The target is an HNH endonuclease, or possibly one domain of it: MKPGLMERRLANGKAYLDSELGLQKWCSHCEEYWPQDTLFWSVSSHKQDGLQCWCKACQLEHKRNKRQAA

The starting antibody Fv, numbered sequentially along each chain, is: VH: EVQLVESGAEVKKPGASVKVSCKASGYSFTDHNLHWVRQAPGQRLEWMGWIDPEEDDTKYSQKFQDRVTITRDTSASTAYMELSSLRSEDTAIYYCARASFIFDPSTGRPSLPKFDYWGQGTLVTVSS VL: QSALTQPASVSGSPGQSITISCTGTSSVIGNNNRVSWFQQHPGKAPKLMLYDVSKRPSGVSSRFSGSKSGNTASLTISGLQAEDEADYYCSSLDSNKEYVFGGGTKLTVL

Here is the predicted structure of the unmutated complex.
Amino acid sequence: MKPGLMERRLANGKAYLDSELGLQKWCSHCEEYWPQDTLFWSVSSHKQDGLQCWCKACQLEHKRNKRQAA
Amino acid sequence: EVQLVESGAEVKKPGASVKVSCKASGYSFTDHNLHWVRQAPGQRLEWMGWIDPEEDDTKYSQKFQDRVTITRDTSASTAYMELSSLRSEDTAIYYCARASFIFDPSTGRPSLPKFDYWGQGTLVTVSS
Amino acid sequence: QSALTQPASVSGSPGQSITISCTGTSSVIGNNNRVSWFQQHPGKAPKLMLYDVSKRPSGVSSRFSGSKSGNTASLTISGLQAEDEADYYCSSLDSNKEYVFGGGTKLTVL
């Protein structure tokens, strides 16, 4: 049986289950794991897990840099 | 086994663009980010950027952000790097490299990503 | 100018141990465990020898070891062999989450 999205991410390291902090999601932009919830990630109906691929801190930094470059 | 096979060498004139391909095999293409790293003759390695092929998400080195575009074709398991407005100092070997996590049995969680597999390199020569 | 400084060359005889240094800032080396080391033979792609300061990938000899003290990371090769003659690069992740490489060290086996 092929793994679903969460099973695939647990296998490839984009997610892991921390015994104390629960399910963690990888942010490639800040190169850190954050809890997979809406405290750390904005919702997105277009994404397979319902969350953006940037943590909230990285999205805020990107918006700040975009305003400065404009 | 994991392989990254790059397109052949290119000779370009200043002001042109080049597009180098990197075909991945031996793993699920969307499982791992791909990075582009170049090396001018006798010089250090220089990071250019990455793509997450699952998300079609990218980050570029601040040095190259105005001239580099990294893309992918998931149906072909291939990433591309395009460098525009070429100059003689862009003469280099261009590598693609996979960044992957490794399970660490001592910690029970993934390592941080590292460059575990590299393409053979693509020589791009820029001369008038 | 590089954020990571390596000696230009080092040399040793077969059977000796040698150490290659990689010095940076506290943000790039001192407080950062994202240090990797790469071996590059002439005309070849780099090969990952160490990651996360001191960890070896599968298939890399235990003769290769790594450490960090202050703002300097070190690669040590024990039992030096002729095939160890290559260029060696350190790398890390800077505060902007961009990968940086040292200038490289040419190892000569005499």

All structures here, and all judgments of whether a mutation strengthens, weakens or preserves binding, are computed rather than measured.

Round 1 mutates heavy glutamate 55 to isoleucine. In CDR-H2 of the starting design, this glutamate forms salt bridges with target Arg9 and Lys47 and rests against Cys53. The mutation is a heavy loser for predicted binding, and the starting design remains the current lead. The variant cannot be placed reliably on the target, probably because a hydrocarbon side chain offers nothing to the positive charges around it.

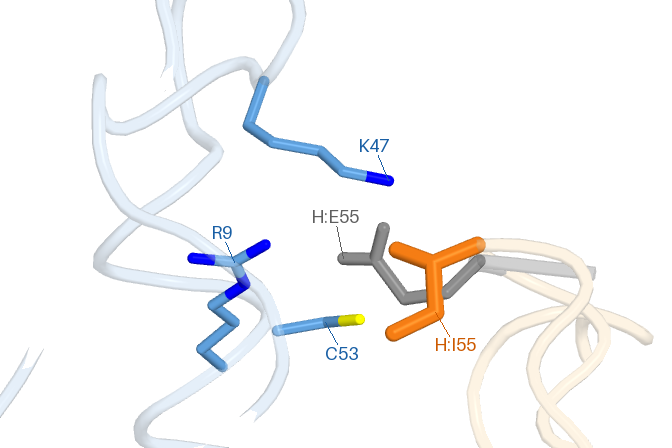
Heavy glutamate 55 to isoleucine near target Arg9, Lys47 and Cys53, with the old side chain gray, the new one orange and target residues blue. Each close-up shows one of several predicted models, with close polar atoms joined by dashes; the description keeps to bonds found in a majority of the models.

Round 2 mutates heavy phenylalanine 101 to tyrosine. The CDR-H3 phenylalanine lies against target Gly13, Trp26 and Tyr33. Introduced into this binder, tyrosine is a predicted setback and is dropped. No dependable pose emerges, so contacts cannot explain the result, though the site may lack room for a ring lengthened by a hydroxyl.

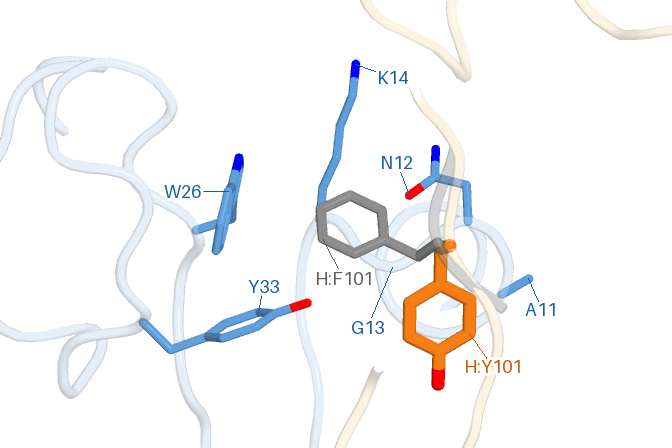
Heavy phenylalanine 101 to tyrosine, with target Gly13, Trp26, Tyr33 and nearby residues.

Round 3 mutates light leucine 93 to lysine. This CDR-L3 leucine leans on Glu31, in a target strand. The variant is expected to gain affinity and becomes the current lead. Lysine keeps the packing and adds a salt bridge to Glu31, while light Lys97 loses touch with target Cys30. The likely advantage is that lysine supplies both a hydrocarbon stem to lie along the glutamate and a charge to pair with it.

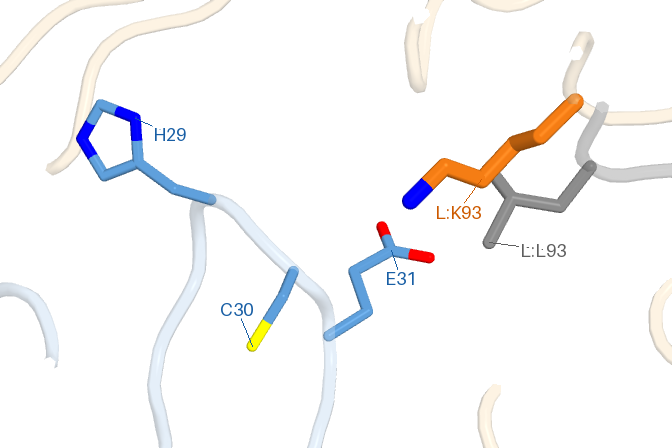
Light leucine 93 to lysine, with target His29, Cys30 and Glu31.

Round 4 mutates heavy aspartate 52 to glycine. The aspartate, in CDR-H2, makes a salt bridge with Lys14 in a target loop. The predicted outcome is a strongly destabilized complex, so the current lead stands. The binding pose becomes uncertain. Glycine removes a charge partner for Lys14 and may also loosen the binder's loop.

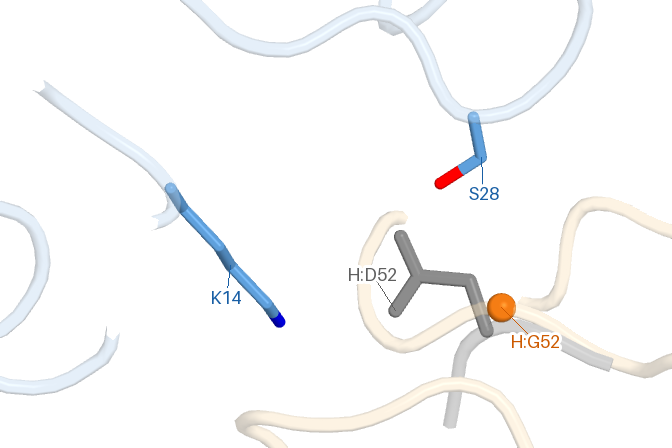
Heavy aspartate 52 to glycine, laid onto the earlier design's pose, with target Lys14 and Ser28.

Round 5 pairs heavy aspartate 31 to asparagine with heavy leucine 112 to histidine. The CDR-H1 aspartate packs and hydrogen-bonds with target Asn12, and the CDR-H3 leucine touches target Trp26. The variant is predicted to be on par with the current lead and is not kept. Heavy Asn31 preserves the Asn12 contacts and adds a backbone hydrogen bond, but heavy His112 finds no lasting partner. Target Lys14 trades its bonds to heavy Thr30 and Glu54 for one to heavy Asn33, and light Arg34 gains bonds to target Glu32 and the Glu31 backbone. Gains and losses may cancel.

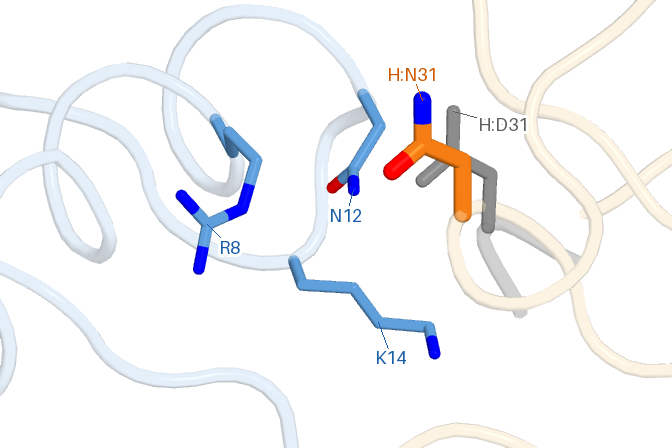
Heavy aspartate 31 to asparagine, with target Arg8, Asn12 and Lys14.

Round 6 mutates heavy phenylalanine 101 to leucine. In the current lead, the ring sits against target Gly13 and Trp26. Leucine counts as a loser for predicted binding and is set aside. It still reaches both residues and also touches target Lys14, while light Lys97 settles against target His29 and Cys30. These contacts do not explain the decline, but a branched hydrocarbon may fit here less well than a flat group.

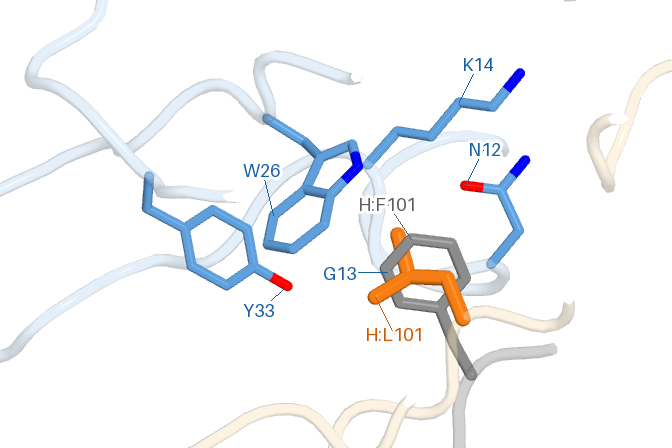
Heavy phenylalanine 101 to leucine, with target Asn12, Gly13, Lys14, Trp26 and Tyr33.

Round 7 mutates heavy aspartate 57 to threonine. This CDR-H2 aspartate hydrogen-bonds to target His29 and packs against His29 and Cys53. In this binder, threonine is a setback for modelled binding and is not retained. It keeps only the Cys53 contact, and heavy Asn33 loses its hydrogen bond to target Ser28, although light Lys97 now touches target Glu31. The carboxylate probably helps hold the target's Ser28 and His29 loop against the heavy chain.

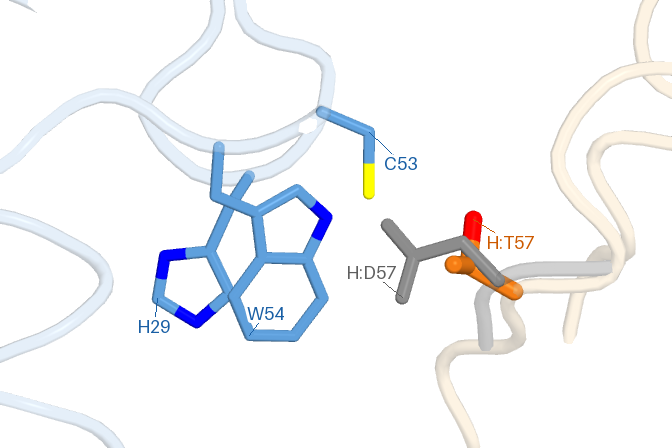
Heavy aspartate 57 to threonine, with target His29, Cys53 and Trp54.

Round 8 mutates heavy aspartate 52 to glutamine, again replacing a salt bridge partner of target Lys14. The variant is expected to lose much of its affinity, and the current lead is unchanged. As with glycine, there is no trustworthy pose. Glutamine is polar but longer and neutral, which suggests that the position needs aspartate's charge, its short reach, or both.

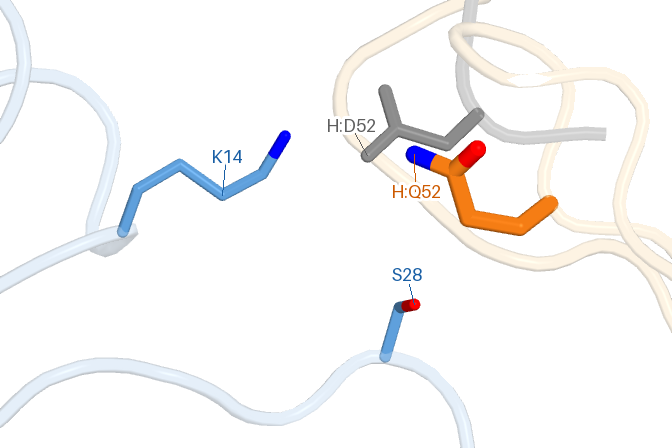
Heavy aspartate 52 to glutamine, with target Lys14 and Ser28.

Round 9 combines heavy glutamate 54 to aspartate with heavy aspartate 57 to tyrosine. In the current lead, the CDR-H2 glutamate forms salt bridges with target Arg8, Arg9 and Lys14, while the aspartate engages target His29 and Cys53. The computed outcome is a greatly destabilized complex, and neither mutation is kept.

Heavy Asp54 exchanges the salt bridges for a hydrogen bond to target Gln48. Heavy Tyr57 leaves His29, packing against Cys53 and Trp54 and hydrogen-bonding to the latter. Heavy Thr30, Asn33 and Trp50 lose their holds on target Lys14, Ser28 and His29, respectively. The shorter acid may fall short of the basic cluster, and the ring may displace the loop, but their effects cannot be separated.

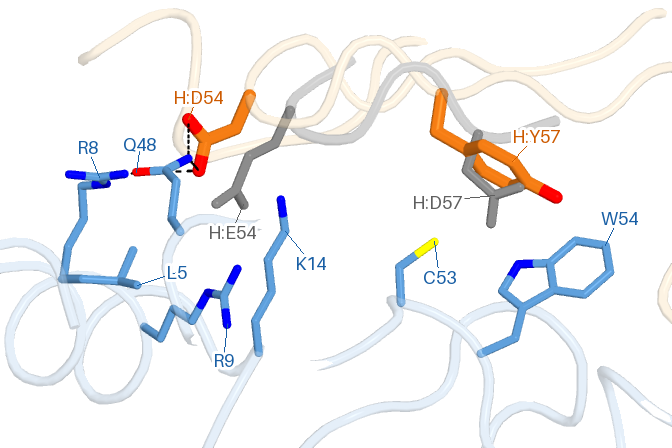
Heavy glutamate 54 to aspartate and aspartate 57 to tyrosine, with target Arg8, Arg9, Lys14, Gln48, Cys53 and Trp54 among the residues drawn.

Round 10 mutates heavy threonine 58 to proline. This CDR-H2 threonine only grazes target His29. The variant is predicted to bind far more loosely than the current lead and is discarded. Proline makes no stable target contact, heavy Glu55 loses its salt bridge to target Lys47, and heavy Asp57 stops packing against His29. Heavy Glu54 gains a backbone hydrogen bond to target Gln48. Proline's rigid backbone probably reshapes the loop and misplaces its neighbors.

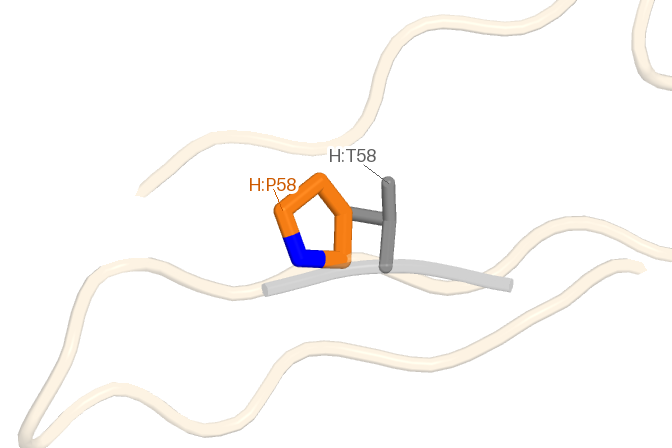
Heavy threonine 58 to proline, with no target residue close enough to be drawn.

Round 11 mutates heavy aspartate 31 to serine. The aspartate packs and hydrogen-bonds with Asn12 in a target helix. Serine rates as a loser for predicted binding and is not adopted. The packing survives but the hydrogen bond does not, plausibly because serine is too short to reach as aspartate and asparagine do.

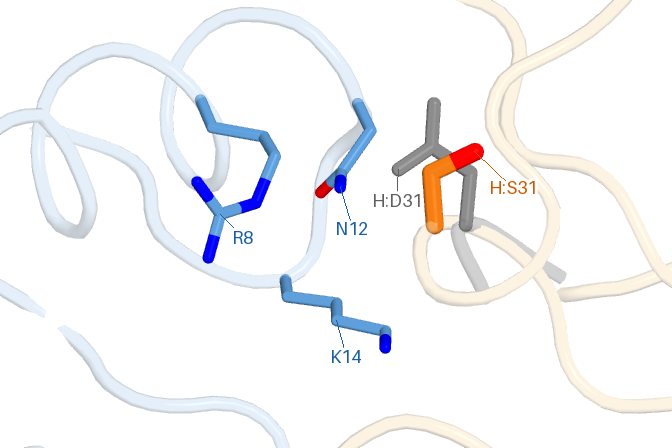
Heavy aspartate 31 to serine, with target Arg8, Asn12 and Lys14.

Round 12 mutates heavy glutamate 54 to glutamine, this time changing only the residue that pairs with target Arg8, Arg9 and Lys14. Introduced into the current lead, glutamine is a major predicted setback and is dropped. The variant has no well-defined pose. Glutamine has the same length without the charge, so the charge appears essential, and round 9 hints that reach matters too.

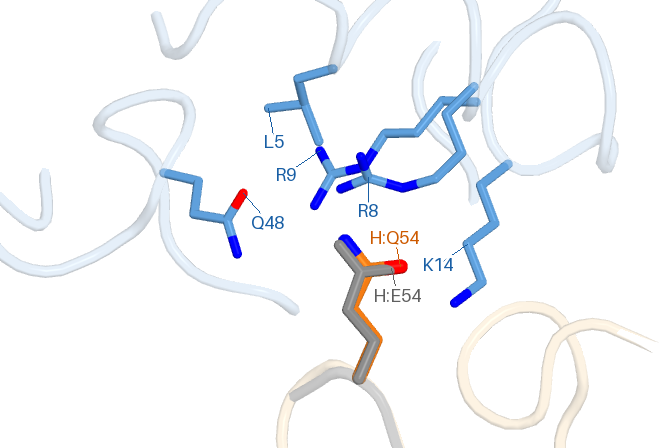
Heavy glutamate 54 to glutamine, laid onto the earlier design's pose, with target Leu5, Arg8, Arg9, Lys14 and Gln48.

Round 13 mutates heavy aspartate 57 to valine, replacing the side chain that bonds to target His29 and touches Cys53. The variant is expected to lose affinity, so the current lead holds. Valine touches only target Trp54, while heavy Asn33 and Trp50 lose their contacts with target Ser28 and His29, respectively. Threonine, tyrosine and valine all give up His29, suggesting that packing nearby is a poor substitute for that hydrogen bond.

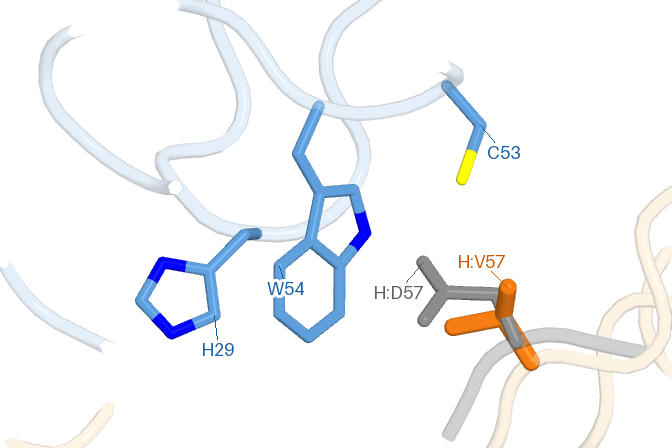
Heavy aspartate 57 to valine, with target His29, Cys53 and Trp54.

Round 14 pairs heavy aspartate 31 to alanine with heavy arginine 109 to tyrosine. The aspartate bonds to target Asn12, and the CDR-H3 arginine lies against target Tyr16 in the current lead. The modelled outcome is a severely destabilized complex, and both mutations are left behind. No reliable pose is found. Alanine's side chain cannot hydrogen-bond to Asn12, which may contribute, but either mutation could be responsible.

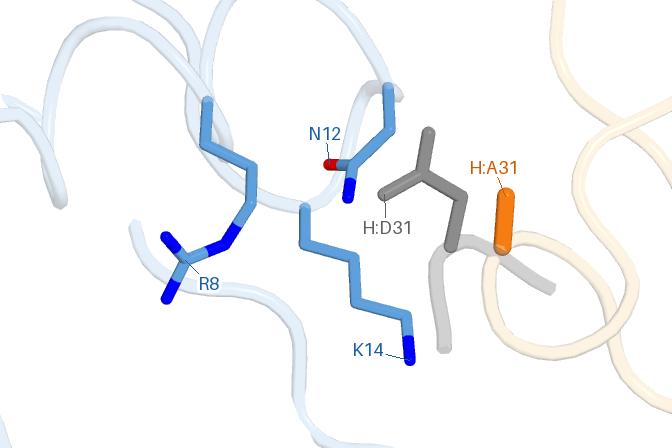
Heavy aspartate 31 to alanine, with target Arg8, Asn12 and Lys14.

Round 15 combines heavy phenylalanine 101 to alanine with light lysine 93 to valine. The phenylalanine packs against target Gly13 and Trp26, and the lysine packs and forms a salt bridge with target Glu31. The variant is predicted to be a much looser binder than the current lead and is not kept. Heavy Ala101 just brushes target Asn12 and Gly13, and light Val93 scarcely reaches Glu31. New contacts from light Arg34 and Lys97 apparently cannot offset the combined loss of packing and charge pairing.

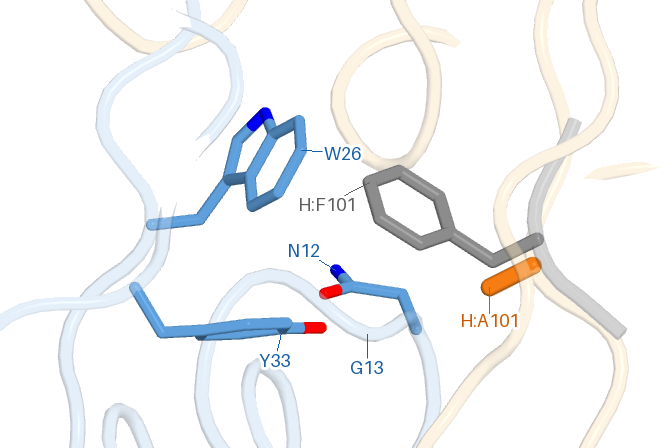
Heavy phenylalanine 101 to alanine, with target Asn12, Gly13, Trp26 and Tyr33.

Round 16 combines heavy phenylalanine 101 to asparagine with heavy leucine 112 to tyrosine. Both old residues touch target Trp26, and the phenylalanine also covers Gly13. The pair is a winner for predicted binding and becomes the current lead.

Heavy Asn101 keeps the packing and adds hydrogen bonds to target Tyr33 and the Gly13 backbone. Heavy Tyr112 lies against both Trp26 and Tyr33. Elsewhere, heavy Ser28 bonds to target Arg8, and light Arg34 engages target Glu32 and the Glu31 backbone. A small, flat amide may satisfy the site's polar groups while the new ring covers its aromatic surface, though neither mutation is tested alone.

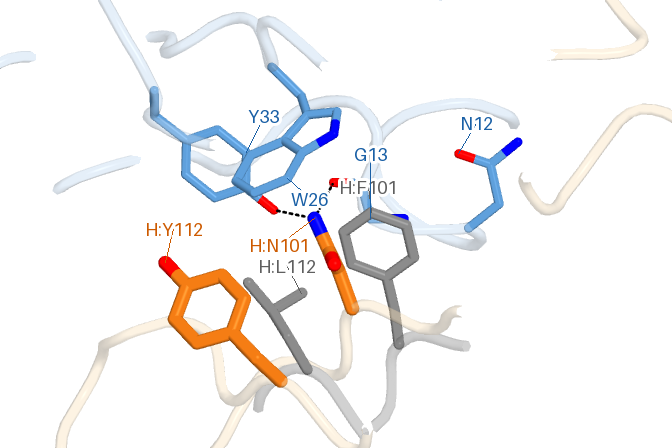
Heavy phenylalanine 101 to asparagine and leucine 112 to tyrosine, with target Asn12, Gly13, Trp26 and Tyr33.

The best design overall carries light leucine 93 to lysine, heavy phenylalanine 101 to asparagine and heavy leucine 112 to tyrosine. Its interface is modelled with confidence, and it is predicted to bind far better than the starting design.

Its sequence is: VH: EVQLVESGAEVKKPGASVKVSCKASGYSFTDHNLHWVRQAPGQRLEWMGWIDPEEDDTKYSQKFQDRVTITRDTSASTAYMELSSLRSEDTAIYYCARASNIFDPSTGRPSYPKFDYWGQGTLVTVSS VL: QSALTQPASVSGSPGQSITISCTGTSSVIGNNNRVSWFQQHPGKAPKLMLYDVSKRPSGVSSRFSGSKSGNTASLTISGLQAEDEADYYCSSKDSNKEYVFGGGTKLTVL

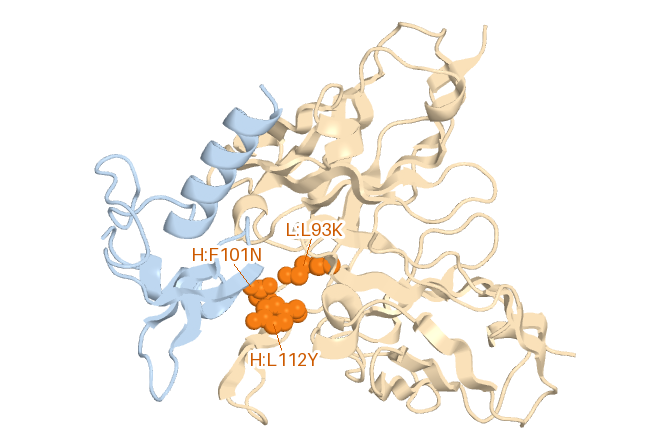
The whole final complex, with the target pale blue, the binder pale orange and side chains that differ from the start as orange spheres.

Against this target, the predictions favor an acidic CDR-H2. Heavy Asp52, Glu54 and Glu55 pair with the basic patch formed by target Arg9, Lys14 and Lys47, and heavy Asp57 holds target His29. Heavy position 31 appears to need a polar side chain long enough to hydrogen-bond to target Asn12. On the light chain, positive charge suits target Glu31 and Glu32, supplied by Lys93 and Arg34. Around target Gly13, Trp26 and Tyr33, the favored combination is a compact amide at heavy 101 with an aromatic ring at heavy 112.

The predictions argue against neutralizing the CDR-H2 acids, trading the His29 hydrogen bond for packing, or placing proline at heavy 58. They also disfavor serine at heavy 31 and, at least alongside heavy Leu112, tyrosine or leucine at heavy 101.